# Side-chain substitutions in a minibinder against a SocA-like Panacea domain

The target was an antitoxin SocA-like Panacea domain-containing protein from Candidatus Thermoplasmatota: MIPNAMNLRDALAYIAYKTGGTNPFRASRILVLANWLAQERLGRPLVRFKITGFEAGFAVEGLKPILDDPCFERVEGRKEIRWRCEPPRVEHGEILDEAIQIASGLDDLSLNRLIIRDARYRKLLEEGGFQ

The starting binder was a 79-residue miniprotein: NIEELKKEIEKILKAFAKFFGDGFAKEFMEEYKEFLEEVKKNSAEDRKELLEEFMEKLEVLLEGAFDDDFDLEEFLKSQ

Predicted complex (target, then binder):
Amino acid sequence: MIPNAMNLRDALAYIAYKTGGTNPFRASRILVLANWLAQERLGRPLVRFKITGFEAGFAVEGLKPILDDPCFERVEGRKEIRWRCEPPRVEHGEILDEAIQIASGLDDLSLNRLIIRDARYRKLLEEGGFQ
Amino acid sequence: NIEELKKEIEKILKAFAKFFGDGFAKEFMEEYKEFLEEVKKNSAEDRKELLEEFMEKLEVLLEGAFDDDFDLEEFLKSQ
């Protein structure tokens, strides 16, 4: 079986590298945007993950143990996470780049609202993530 | 014990304002109020379980926003 989804670690690493610094809140929203774009363009999500979700917001599960990787650097005094190693090679990085660009234009509240007000959010909550 | 659970949930929602901003915290407070209306339709035993589940989900969400050395229990004591 050839896996089609990139693992969550590589996706998170890519995001942390390309943004120059992120956090779990923003990275979670970027991951959802990327998967929605991929669903439109490829007919499938890029990354499999589960969420803990409310109507008002959500968190991607499983990020904390991933962030224990020493290539993830926490900026002291800031809640920012950077990837300090060679960036992982990812399929469809241009889709992740677009999701990153969409998020870069929005503050946290607006970014969250973009996700939770999208018609696709209800399905995401019902399914508990991307399988 | 239900009233204690409600107090703990409200403390967590107030912490949301510090880490996510007032607008974000307001939206969760509105969702909590709607949840409380649904909770009232249940037995006392079921209401406790629903509140515990709601609180646990909030804790997961809030802890997902912080670094590894954040202690939610210690933070709530300071509030």

The site centred on the target's strand and loop residues from Thr52 to Ala59, along with helical residues such as Phe25, Leu109, Asn112 and Arg113. The binder met this surface mainly with its second and third helices. All structures and binding changes here were computed, not observed in an experiment. Each step was compared with the baseline, meaning the best design up to that point.

## 1. Binder positions 54, 58 and 68

Alanine in place of Phe54, arginine in place of Leu58 and phenylalanine in place of Asp68 greatly weakened predicted binding. The binder's Phe54 and Leu58 had both rested against the target's own Phe54, while Asp68 had formed a salt bridge with target Arg74. The variant had no reliable pose. Removing a ring, putting charge beside a hydrophobic surface and breaking an ion pair could each have contributed.

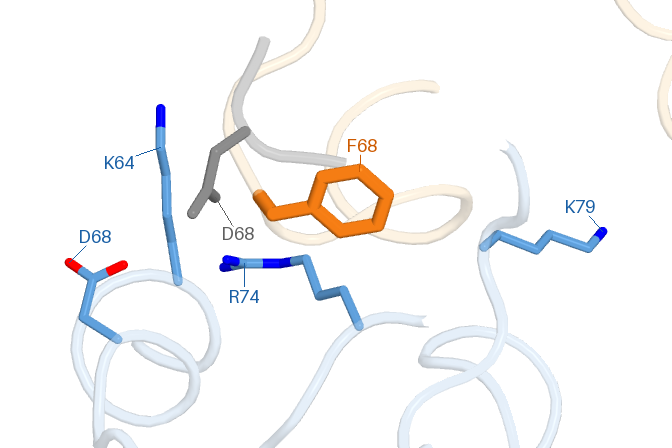
Phenylalanine in place of binder Asp68 near target Lys64, Arg74 and Lys79, with the old side chain gray, the new one orange and target residues blue. Dashes in these pictures mark polar contacts in a single prediction; some don't hold up in repeat predictions, and the text doesn't count them.

## 2. Binder positions 27 and 28

When phenylalanine in place of Glu27 and tyrosine in place of Phe28 were modelled, the complex was severely destabilized. Glu27 had paired with target Arg113, and Phe28 had lain against target Phe54, Ala56 and Gly57. The new contacts could not be read with confidence. Phenylalanine cannot make a salt bridge, and tyrosine's hydroxyl may have lacked room, but the effects were not separated.

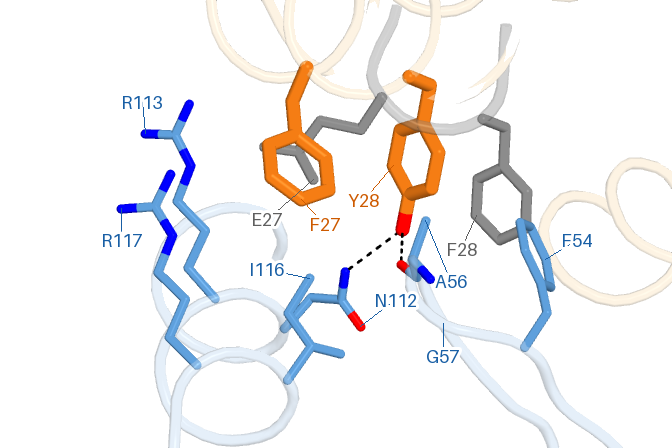
Phenylalanine at binder position 27 and tyrosine at 28, with target Phe54, Ala56, Gly57 and Arg113.

## 3. Binder positions 57, 60 and 61

The variant with isoleucine in place of Lys57, tyrosine in place of Val60 and isoleucine in place of Leu61 fell far short of the baseline in predicted binding. Lys57 had lain along target Thr52 and Phe54 and hydrogen-bonded to the backbone of Gly53. Val60 had touched target Thr52, and Leu61 had met target Phe54, Phe58 and Ala59. With no dependable pose, the lost lysine amine and the added bulk at 60 were only suspects.

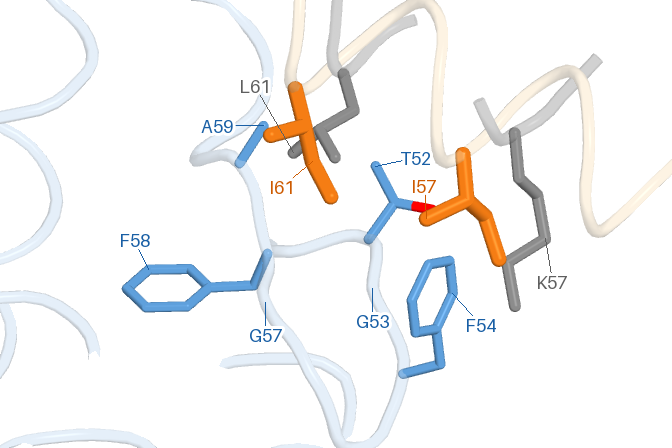
Isoleucines at binder positions 57 and 61, with target Thr52, Gly53, Phe54, Phe58 and Ala59.

## 4. Binder position 58

With glutamate in place of Leu58, the binder's modelled hold loosened drastically. Leucine had covered part of target Phe54, and the variant could not be placed convincingly. This substitution came alone, so the loss belonged to position 58. A carboxylate is costly to bury, and it probably disrupted the packing against that ring or within the binder itself.

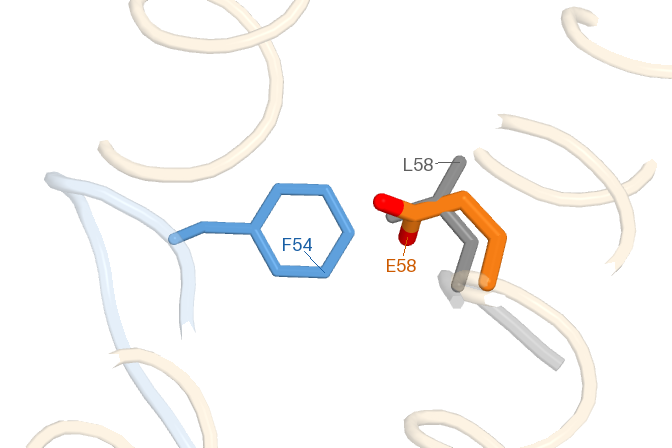
Glutamate in place of binder Leu58, overlaid on the baseline pose beside target Phe54.

## 5. Binder position 61

On this prediction, phenylalanine in place of Leu61 made binding about the same. The ring touched target Phe54, Phe58 and Ala59, just as leucine had. The spot apparently accepted a larger hydrophobic group without rewarding it, and leucine stayed.

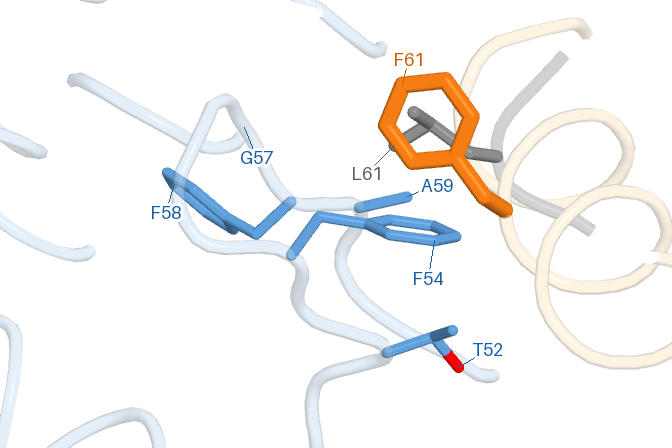
Phenylalanine in place of binder Leu61, with target Phe54, Phe58 and Ala59.

## 6. Binder position 54

Tyrosine in place of Phe54 yielded a binder predicted to grip about as firmly as the baseline. Either ring sat against target Phe54, and the hydroxyl found no hydrogen-bonding partner on the target. The substitution was not kept.

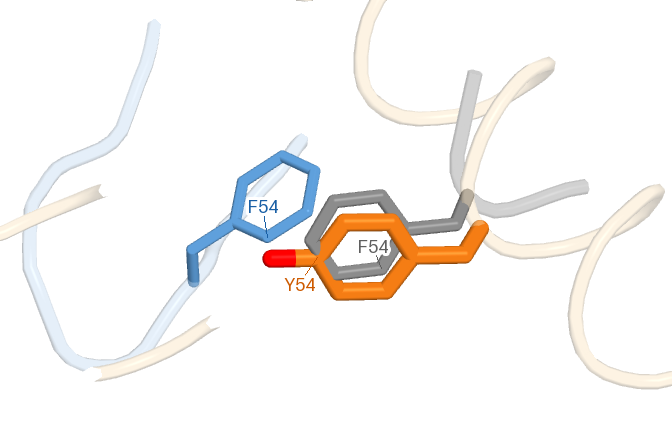
Tyrosine in place of binder Phe54, next to the target's Phe54.

## 7. Binder positions 24, 28 and 68

Leucine in place of Phe24, glutamine in place of Phe28 and serine in place of Asp68 left computed binding much weaker. Phe24 had nestled against target Phe25, Leu109 and Asn112. The variant gave up that ring, the ring at 28 and the salt bridge to target Arg74, and its position on the target was uncertain. Lost aromatic packing was a plausible cause, though not an isolated one.

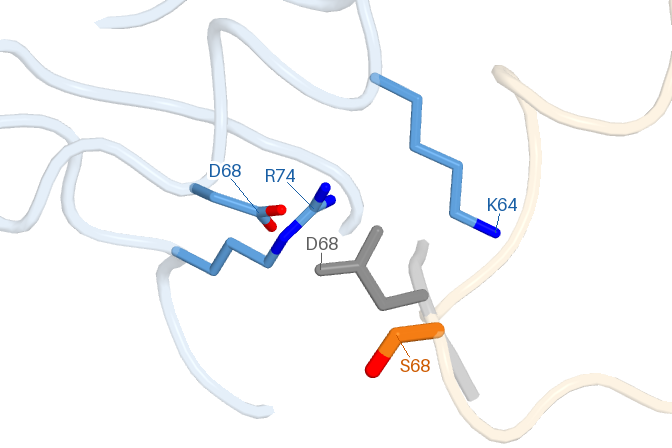
Serine in place of binder Asp68, overlaid on the baseline pose near target Lys64 and Arg74.

## 8. Binder positions 24, 28 and 68 again

Modelling methionine in place of Phe24, arginine in place of Phe28 and glutamine in place of Asp68 sharply destabilized the complex. Again no trustworthy pose emerged. Flexible methionine may have been a poor stand-in for a flat ring, and arginine put charge where Phe28 had met a largely nonpolar patch.

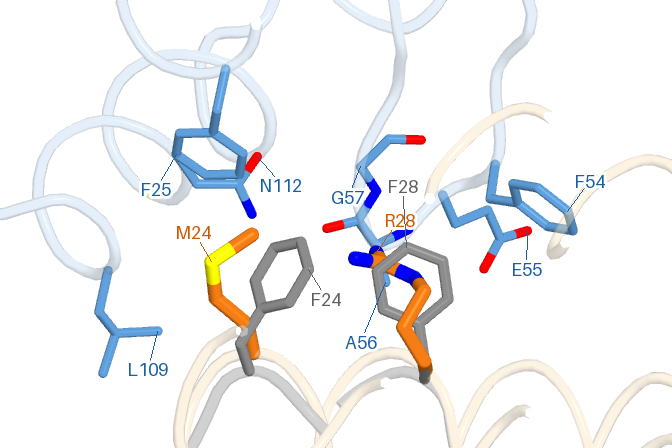
Methionine at binder position 24 and arginine at 28, overlaid on the baseline pose with target Phe25, Phe54, Ala56 and Leu109.

## 9. Binder positions 27, 31 and 68

The variant with aspartate in place of Glu27, arginine in place of Glu31 and glycine in place of Asp68 was predicted to underperform the baseline by a wide margin. Glu31 had lain against target Phe54 and Glu55 and hydrogen-bonded to the backbone of Glu55 and Ala56. Arginine might look attractive beside that acidic target residue, but its side chain cannot accept hydrogen bonds from backbone NH groups. The variant's pose was too uncertain to confirm this explanation.

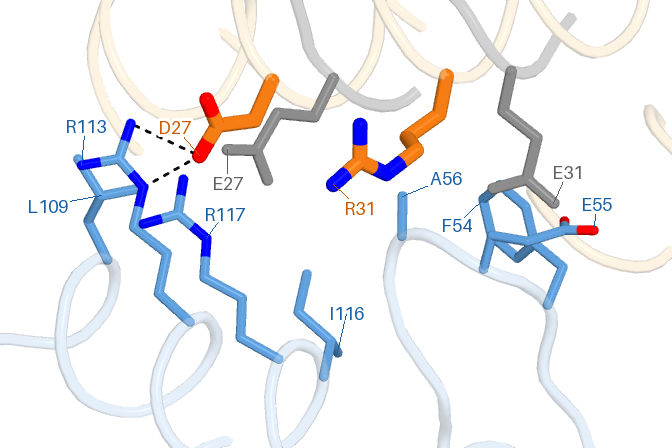
Aspartate at binder position 27 and arginine at 31, with target Glu55, Ala56, Arg113 and Arg117.

## 10. Binder positions 20 and 57

With leucine in place of Phe20 and asparagine in place of Lys57, the predicted hold became far looser. Phe20 had only grazed target Phe25, while Lys57 had reached the backbone of target Gly53. No credible complex formed in the model. Asparagine may have been too short to do lysine's job, although Phe20 could also have supported the binder's fold.

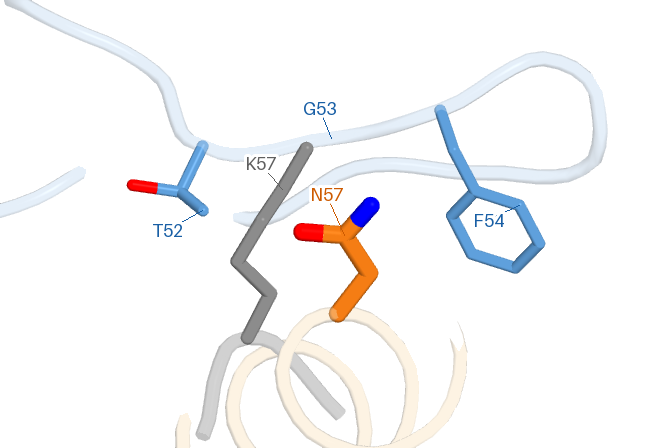
Asparagine in place of binder Lys57, with target Thr52, Gly53 and Phe54.

## 11. Binder positions 65 and 68

Asparagine in place of Ala65 and serine in place of Asp68 made predicted binding much stronger. Alanine had made no consistent contact. Asparagine settled against target Phe25 and Ala59 and hydrogen-bonded to Arg29 and the backbone of Phe58, a job suited to an amide that both donates and accepts. Ser68 gave up the salt bridge to target Arg74 and merely brushed Lys64. The contacts pointed to Asn65 as the likelier source of the gain, but neither substitution was tested alone. Both entered the baseline.

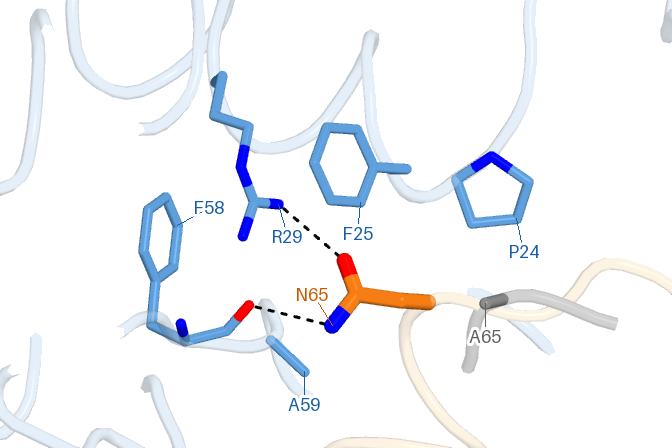
Asparagine in place of binder Ala65, with target Phe25, Arg29, Phe58 and Ala59.

## 12. Binder positions 54, 65 and 66

Tyrosine in place of Phe54, valine in place of Asn65 and glutamate in place of Phe66 gave a far weaker computed grip. The variant lacked a reliable pose. Tyrosine had been neutral in step 6, which cast suspicion on the other two. Valine could not reproduce Asn65's hydrogen bonds, and glutamate added charge to a loop residue whose backbone had bonded to target Lys64.

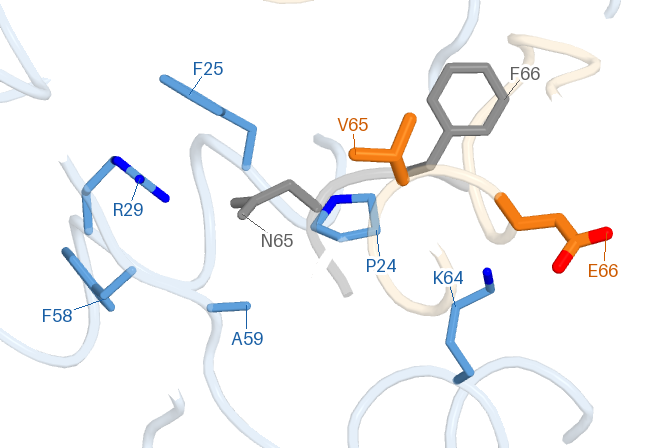
Valine at binder position 65 and glutamate at 66, overlaid on the baseline pose with target Phe25, Arg29, Phe58 and Lys64.

## 13. Binder position 31

Asparagine in place of Glu31 greatly weakened predicted binding. The shorter side chain only skimmed target Phe54, Glu55 and Ala56, and the hydrogen bonds to the target's backbone disappeared. Those interactions apparently mattered more than relieving the like-charge pairing with target Glu55.

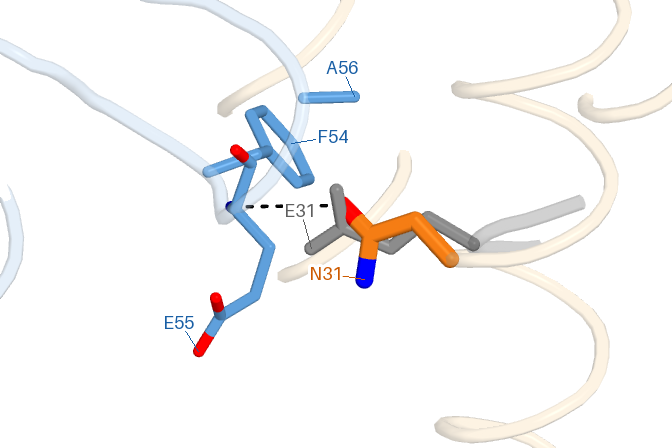
Asparagine in place of binder Glu31, with target Phe54, Glu55 and Ala56.

## 14. Binder positions 27, 47 and 61

When aspartate in place of Glu27, glutamine in place of Arg47 and isoleucine in place of Leu61 were modelled, the complex was stabilized. In the current baseline, Glu27 had paired with target Arg113 and Arg117, and aspartate kept only Arg113. Position 47 made no steady target contact either way. Leu61 had been touching target Phe54 and Phe58, and isoleucine added Thr52 and Ala59.

The branched side chain may have fitted the strand surface better, but the credit could not be assigned. All three were carried forward. Asp27 and Ile61 had appeared in steps 9 and 3, a reminder that a losing combination does not condemn each member.

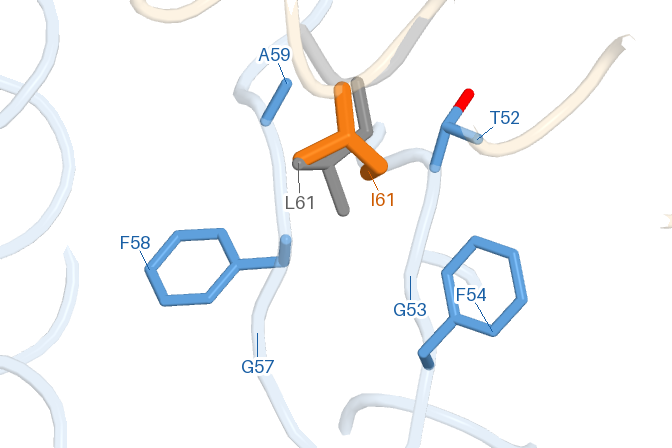
Isoleucine in place of binder Leu61, with target Thr52, Phe54, Phe58 and Ala59.

## 15. Binder position 31 again

The variant with glutamine in place of Glu31 underperformed the baseline in predicted binding. It kept the packing against target Phe54 and Glu55 and the hydrogen bond to the Ala56 backbone, but lost the one to Glu55. Binder Ile61 picked up target Gly53, which did not make up the difference. Together with step 13, this suggested that both glutamate's reach and its carboxylate mattered, so Glu31 stayed.

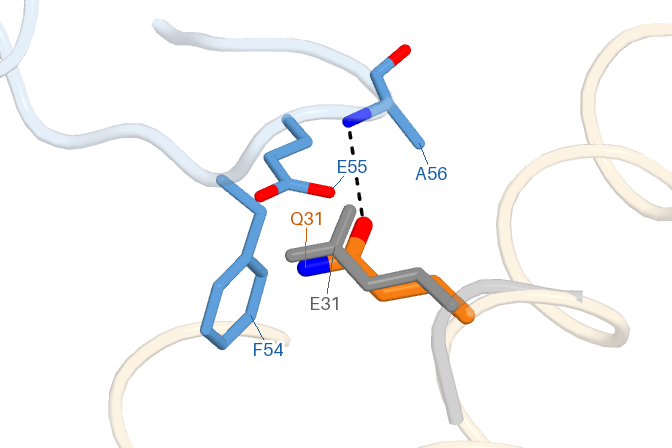
Glutamine in place of binder Glu31, with target Phe54, Glu55 and Ala56.

## 16. Binder position 66

With alanine in place of Phe66, the modelled hold tightened. The ring had made only glancing contact with target Pro24 and Lys64. After the substitution, the backbones of binder Ala66 and Asp67 hydrogen-bonded to target Lys64, and binder Asp69 formed a salt bridge with target Lys79. Removing bulk probably let the loop settle closer to the target. Alanine was kept.

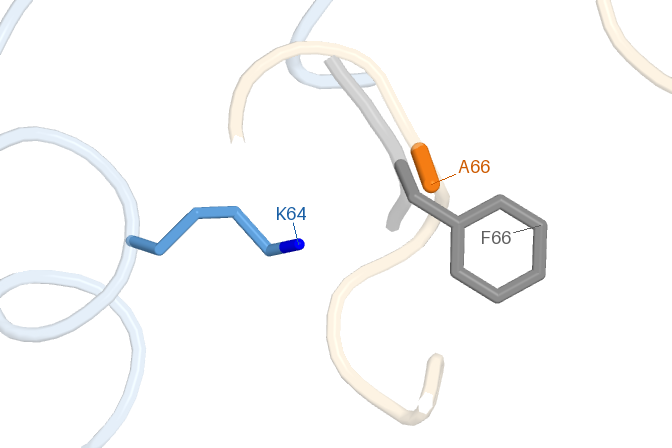
Alanine in place of binder Phe66, beside target Lys64.

## The resulting design

The best design came from step 16: NIEELKKEIEKILKAFAKFFGDGFAKDFMEEYKEFLEEVKKNSAEDQKELLEEFMEKLEVILEGNADSDFDLEEFLKSQ

It carried Asp27, Gln47, Ile61, Asn65, Ala66 and Ser68. Its interface was modelled with confidence, and its predicted binding was far better than the starting design's.

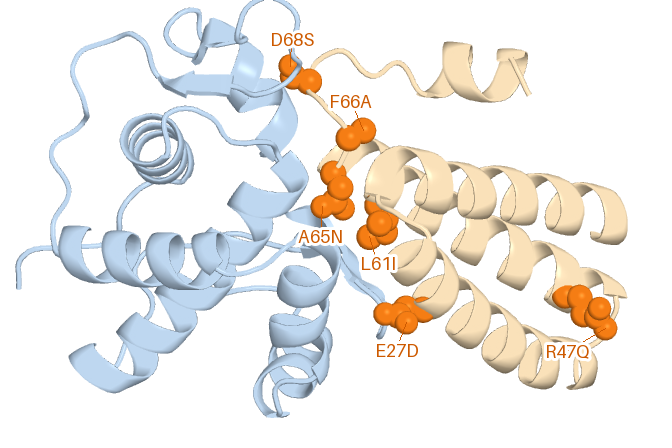
The final complex, with the target pale blue, the binder pale orange and side chains that differ from the start as orange spheres.

## What the predictions favored

The predictions favored hydrophobic cover around target Phe54, supplied by binder Phe28, Phe54, Leu58 and Ile61. Tyrosine at 54 and phenylalanine at 61 were tolerated, but glutamate at 58 was not. Binder Phe20 and Phe24 covered target Phe25. Every variant that replaced Phe24, Phe28 or Lys57 fared badly, though always alongside other substitutions.

Around that core, the preferred polar groups were glutamate at 31 for the backbone of target Glu55 and Ala56, lysine at 57 for the Gly53 backbone, and asparagine at 65 for Arg29 and the Phe58 backbone. An acid at 27 paired with target Arg113. A small residue at 66 apparently freed the loop to engage target Lys64 and Lys79, while the original salt bridge from position 68 was dispensable.

On these predictions, the things to avoid were charge at 58, a bulky ring at 66, and trading Glu31 for an amide just because another acid sat nearby.